# A nanobody against barstar from Microlunatus

The target was a Microlunatus barstar (barnase inhibitor), possibly one domain of the full protein. Its site was largely helical, with tryptophans and small side chains bordered by charged ones. All structures and effects on binding described here were computed, not measured.

Target sequence: MSGLRGGVRRVLGPAEEVGALLAEDGWDVGLVPRAGDDAALWDGLTSALALPGWFGRNLDALEEALHDLERPTALVVAAWWAYATARPDRWASLLELLTGRSAEEPPLLVVLAD

Starting nanobody: QVKLEESGGGLVQAGGSLRLSCAASGRTSSILFMGWFRQTPGKERELVAAIDWTSGSTHYADSVKGRFTISRDNAKSTVYLQMNSLKPEDTAVYYCAALLVDSLGFYWGPGTQVTVSS

This is the structural model for those sequences.
Amino acid sequence: MSGLRGGVRRVLGPAEEVGALLAEDGWDVGLVPRAGDDAALWDGLTSALALPGWFGRNLDALEEALHDLERPTALVVAAWWAYATARPDRWASLLELLTGRSAEEPPLLVVLAD
Amino acid sequence: QVKLEESGGGLVQAGGSLRLSCAASGRTSSILFMGWFRQTPGKERELVAAIDWTSGSTHYADSVKGRFTISRDNAKSTVYLQMNSLKPEDTAVYYCAALLVDSLGFYWGPGTQVTVSS
């Protein structure tokens, strides 16, 4: 429990299997399905983090939601390259935000999966 | 860090062909993806073609399927884009891009202009 560490890392493997292993290790796991556009990305993040229907669906709103996390959280992004190649500049902005948060407590782990 | 160097851009008539090359140097053993994006003024960069460096699988934007072919030379850490049946709509700055296993985003080349005249 106290040994859980945040970060951003790439894994080779199915997102569901990675998520199951992380849950066994004590993480609250949110799964972001493959996203080929902005709508799919924001739908996935909303679901993965159990955000309310009034969630603003932008980076500022996401940053605030991530600050409100109360337990070690793992965000597993399936087929991560789909959004990264569709919107490379927006992906860079998202990763910068996630990386910044991943250095804070409680731990956030972001896993980029197949 | 990787450095990317593109070559092969230029001016070509509609229906013609060009071949772009991009050589990577530096931490090339960490490359996960290499490929090509393009950008026209006022728009975001869009994917043209990419190769997954681990599996060799290729991906193409719908607008270039059947006309463009991406290939690689792993020993030289080089990716190529063969562009056939060029259309004026293909006019753009073409950027080589690489994603490393530990990177937070793409590394970009300086870009090469491709201009297709009618």

Numbering is sequential along each chain rather than by an antibody scheme. The starting CDR1 met target R10, W80 and W81, CDR2 met W81, and CDR3 reached V8, W80, A84, P88 and L95. The framework covered target T85 and P88 and formed a salt bridge to R90. Each step mutated the nanobody's parent sequence, the best design so far, and was compared with it.

## Step 1: F106L

F106L in CDR3 was predicted to be harmful. The phenylalanine had rested against target A84 and P88, whereas the leucine variant could not be placed with confidence. Leucine kept the hydrophobicity but perhaps lacked the breadth to cover these small residues. The parent sequence stayed.

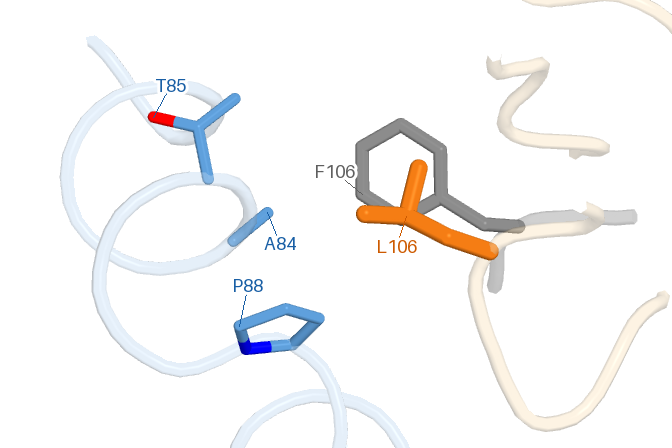
F106L near target A84, T85 and P88, with the old side chain gray, the new one orange and target residues blue. In every panel, a dashed line is a polar contact in that particular model; only those that persist from model to model count as bonds in the text.

## Step 2: F33L

F33L in CDR1 was computed to be harmless, with no real change. The ring's contact with target W81 gave way to a faint touch on T85. Nanobody V101 gained a backbone hydrogen bond to target R10, which may have compensated. The mutation was not kept.

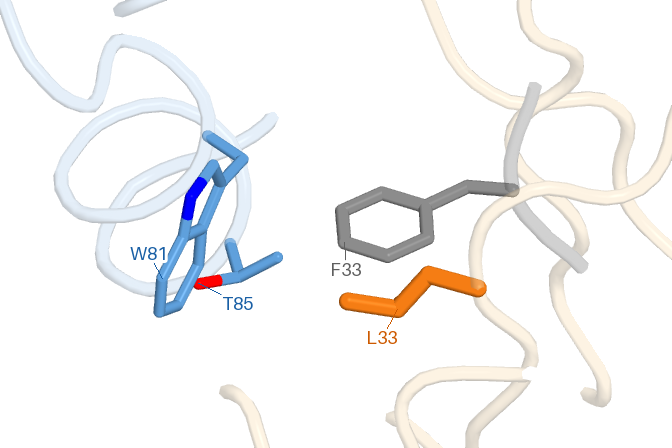
F33L beside target W81 and T85.

## Step 3: H59V

H59V in CDR2 brought neither a predicted gain nor a loss. Histidine had lain against target W81; valine made no consistent contact, and the nanobody shifted on the target. The histidine contact therefore seemed dispensable, though the parent sequence retained it.

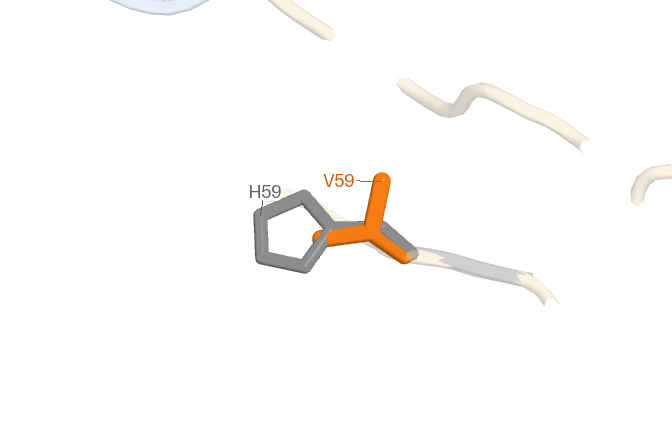
H59V, with the old nanobody laid onto the new pose and no target residue close enough to draw.

## Step 4: F106I

F106I was a predicted loss and was dropped. As with leucine, a model with the ring on target A84 and P88 gave way to an uncertain placement. A differently branched aliphatic chain apparently could not replace the flat aromatic surface either.

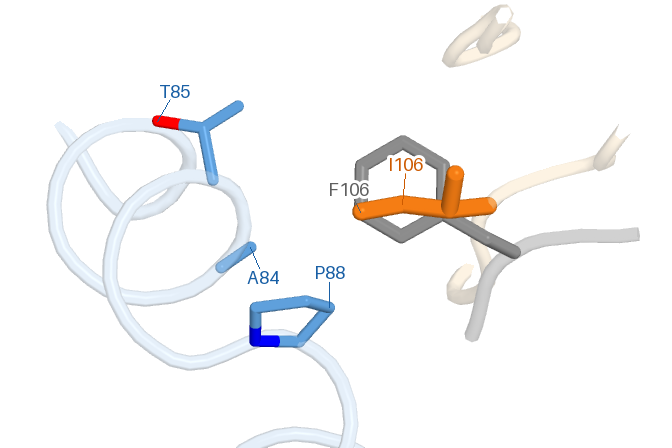
F106I near target A84, T85 and P88.

## Step 5: F106Q

F106Q was computed to be unfavorable. Glutamine put a polar amide where the ring had covered nonpolar target A84 and P88, and no reliable binding position emerged. The aliphatic and polar results together suggested that the ring itself mattered, and F106 remained.

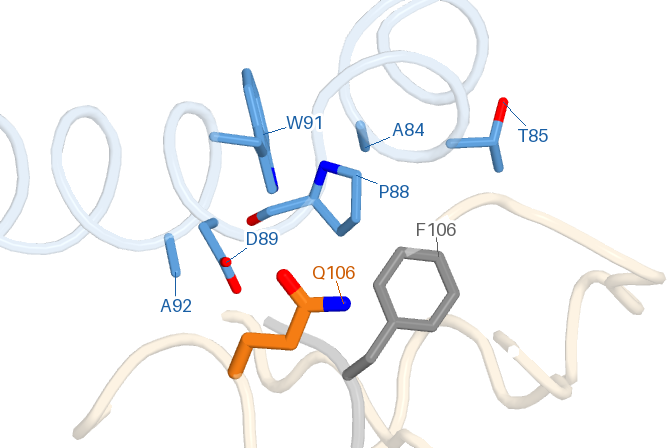
F106Q among target A84, T85, P88 and W91.

## Step 6: L104V

L104V in CDR3 was predicted to be harmless but no better. Leucine had spanned target V8 and L95, while the shorter valine reached only L95. The V8 contact seemed to contribute little in this background, and the parent sequence stood.

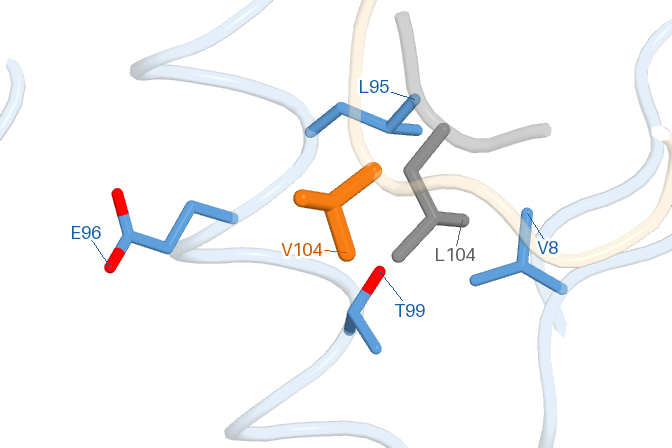
L104V near target V8 and L95.

## Step 7: G105L

G105L in CDR3 produced a large predicted gain. Glycine had only grazed target W91 and L95, whereas leucine settled against A92 and L95. Nanobody V101 also gained contact with target R10, and nanobody L104 with target R10 and W80. Replacing flexible glycine may have both covered a nonpolar patch and reseated the loop. This variant became the parent sequence.

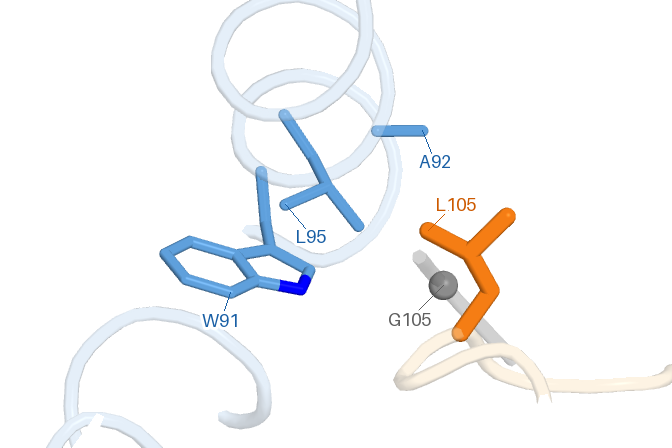
G105L beside target W91, A92 and L95.

## Step 8: L105R

L105R was predicted to be helpful and was carried forward. Leucine's packing against target A92 and L95 thinned to light touches by arginine on W91, A92 and L95. These contacts did not explain the gain, though they suggested that tight packing was not essential at this position.

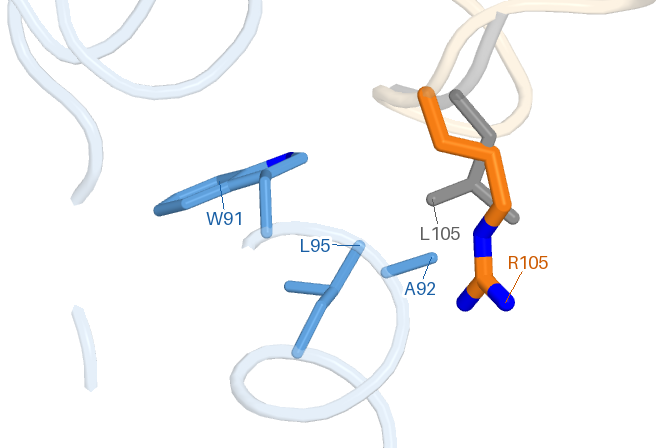
L105R beside target W91, A92 and L95.

## Step 9: L32K

L32K in CDR1 was computed to be neutral. Leucine had packed against target R10 and W80; lysine instead lay against W81 and formed a salt bridge with target D114. The new charge pair may have merely repaid the lost packing. The parent sequence kept L32.

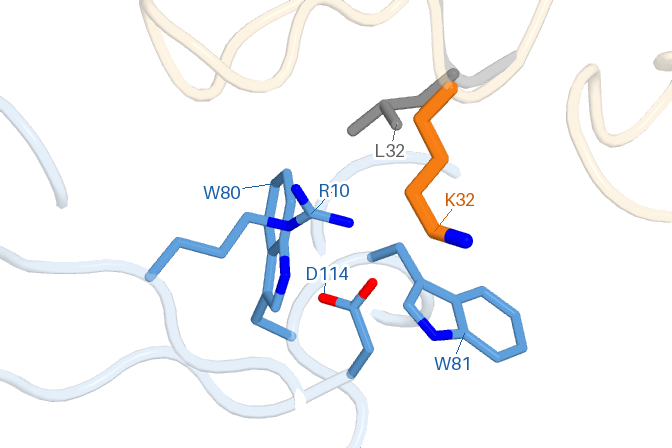
L32K among target R10, W80, W81 and D114.

## Step 10: R105I

R105I gave a predicted loss and was discarded. Isoleucine packed on target A92, which arginine had only brushed, but contacts vanished elsewhere. Nanobody V101 left target R10, framework E44 lost its packing on target R90, and framework R45 lost a salt bridge to target D89. Closer local contact apparently came at the expense of the wider fit.

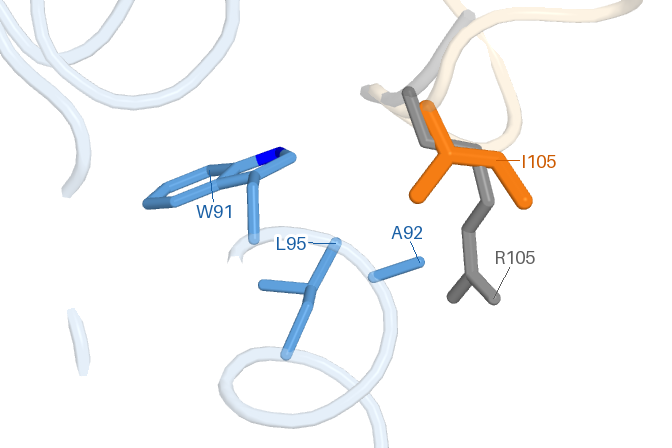
R105I beside target W91, A92 and L95.

## Step 11: F33L

F33L, now on the parent sequence carrying R105, was predicted to be harmful. The contact with target W81 again disappeared, and leucine found no stable partner, although nanobody F106 gained packing on target P88. The hydrogen bond gained in step 2 was not gained here, which may be why the same mutation fared differently. It was not adopted.

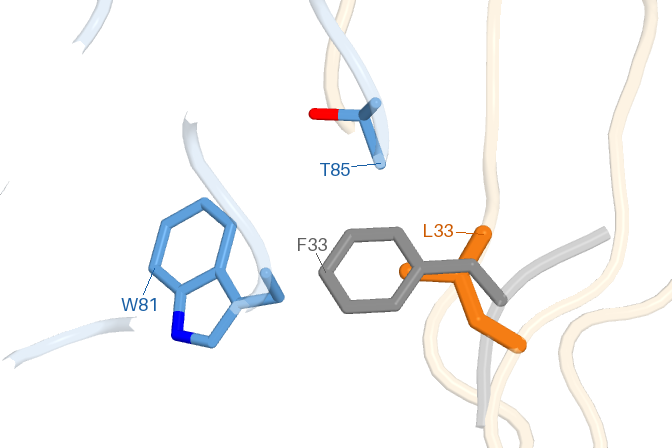
F33L beside target W81 and T85.

## Step 12: L104I

L104I was computed to be strongly unfavorable. Leucine by now packed against target R10, W80 and L112, with a backbone hydrogen bond to W91. Isoleucine kept that bond and L112 but exchanged R10 and W80 for V8 and L95. Nanobody L32 also lost target W80, and nanobody V101 lost target R10.

Valine, also branched near the backbone, had been tolerated before L104 reached R10 and W80. Leucine's shape probably mattered more in the newer arrangement, and it stayed.

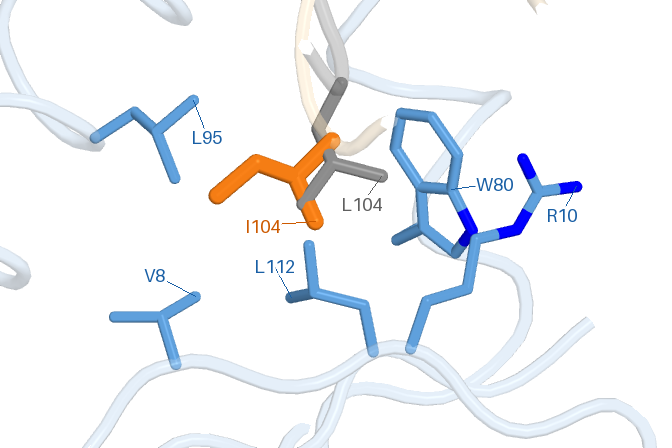
L104I among target V8, R10, W80, L95 and L112.

## Step 13: R105K

R105K led to a large predicted loss, so arginine was retained. Both side chains only skimmed target W91, A92 and L95, leaving the difference unexplained by contacts. Positive charge alone was evidently insufficient; arginine's flat guanidinium group may have offered something lysine's amine could not.

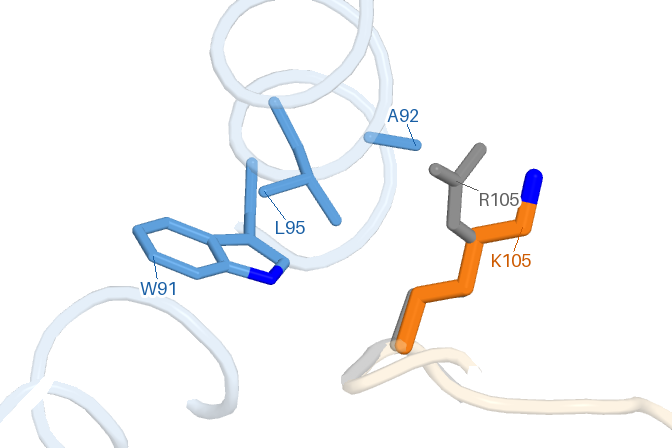
R105K beside target W91, A92 and L95.

## Step 14: L99E

L99E in CDR3 was predicted to be very harmful. Leucine had lain against target W80, whereas glutamate hydrogen-bonded to W91 and met L95 in a shifted pose. Nanobody L32 gained target L112, and nanobody D52 gained target W80 and a salt bridge to R10. However, the framework lost its salt bridges to target R90 and D89. A carboxylate probably suited the W80 surface poorly, and the parent sequence was unchanged.

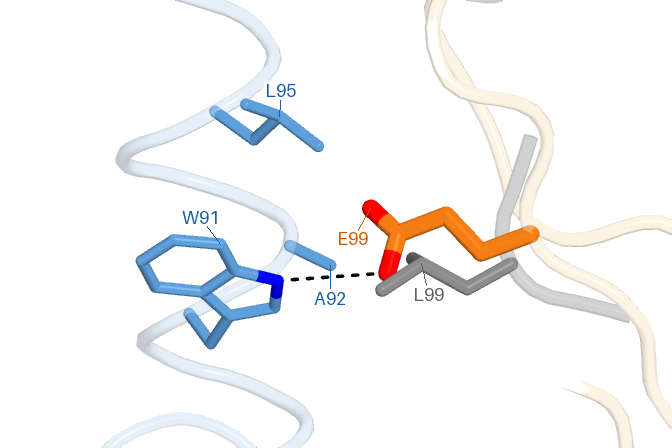
L99E near target W91, A92 and L95, with the old nanobody laid onto the new pose.

## Step 15: F33R

F33R was computed to be favorable and entered the parent sequence. Arginine preserved the contact with target W81 and added T85, where framework L47 took over from F37. Its long chain and planar, charged tip can lie along a tryptophan ring, which may explain why it held W81 when leucine did not.

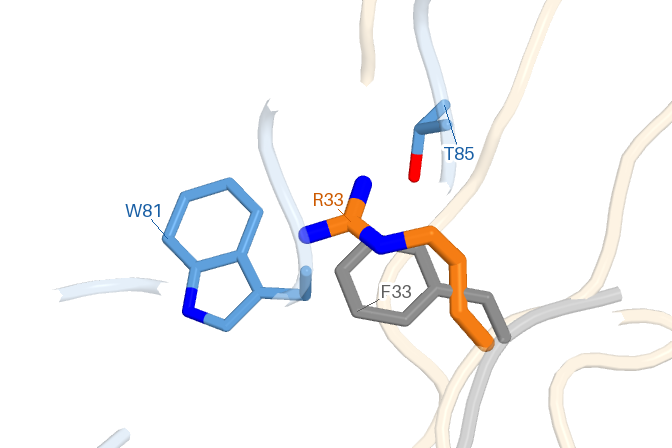
F33R beside target W81 and T85.

## Step 16: R105E

R105E was a large predicted loss and was not kept. Glutamate still brushed target W91 and A92 but no longer L95, and nanobody R33 lost target T85. Repulsion from nearby target acids was possible, but the lysine result had shown that charge could not be the whole explanation.

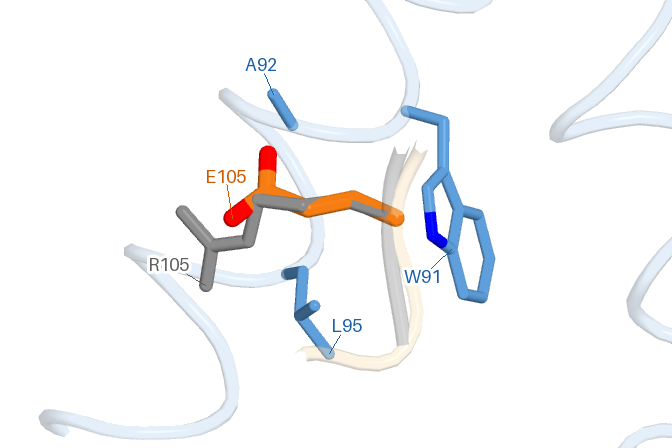
R105E beside target W91, A92 and L95.

## What the predictions favored

The best design came from step 15 and differed from the start by F33R and G105R. It had a confidently modelled interface and was predicted to bind far better.

Final nanobody: QVKLEESGGGLVQAGGSLRLSCAASGRTSSILRMGWFRQTPGKERELVAAIDWTSGSTHYADSVKGRFTISRDNAKSTVYLQMNSLKPEDTAVYYCAALLVDSLRFYWGPGTQVTVSS

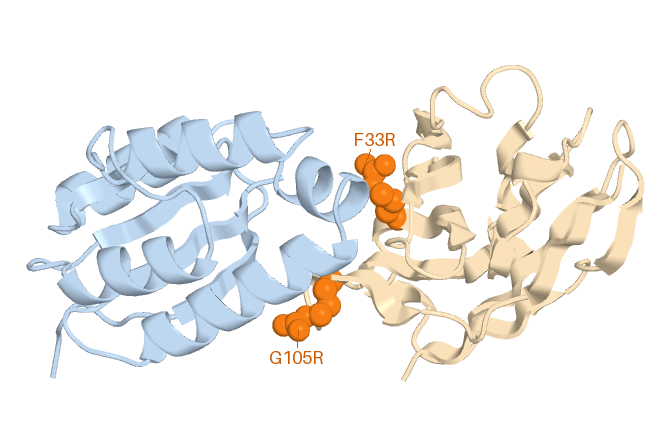
The final complex, with the target pale blue, the nanobody pale orange and side chains differing from the start as orange spheres.

The predictions favored hydrophobic cover for target W80 and the neighboring R10, supplied by nanobody L32, L99, V101 and L104, with L104 also hydrogen-bonding through its backbone to target W91. They favored phenylalanine at nanobody 106, over target A84 and T85, and arginine at 33, across target W81 and T85. At nanobody 105, arginine did best and leucine far surpassed glycine, though arginine's advantage remained unexplained.

The framework completed the modelled interface: F37 and W108 covered target P88, L47 met target T85, and E44 and R45 paired with target R90 and D89. These framework residues were never mutated, but both salt bridges or nearby contacts were disturbed in some poorer variants.

The predictions argued against removing the ring at nanobody 106, placing an acid at 99, or using lysine, glutamate or isoleucine at 105. With R105 present, they also disfavored isoleucine at 104 and leucine at 33, so even chemically mild swaps needed checking against the current parent sequence.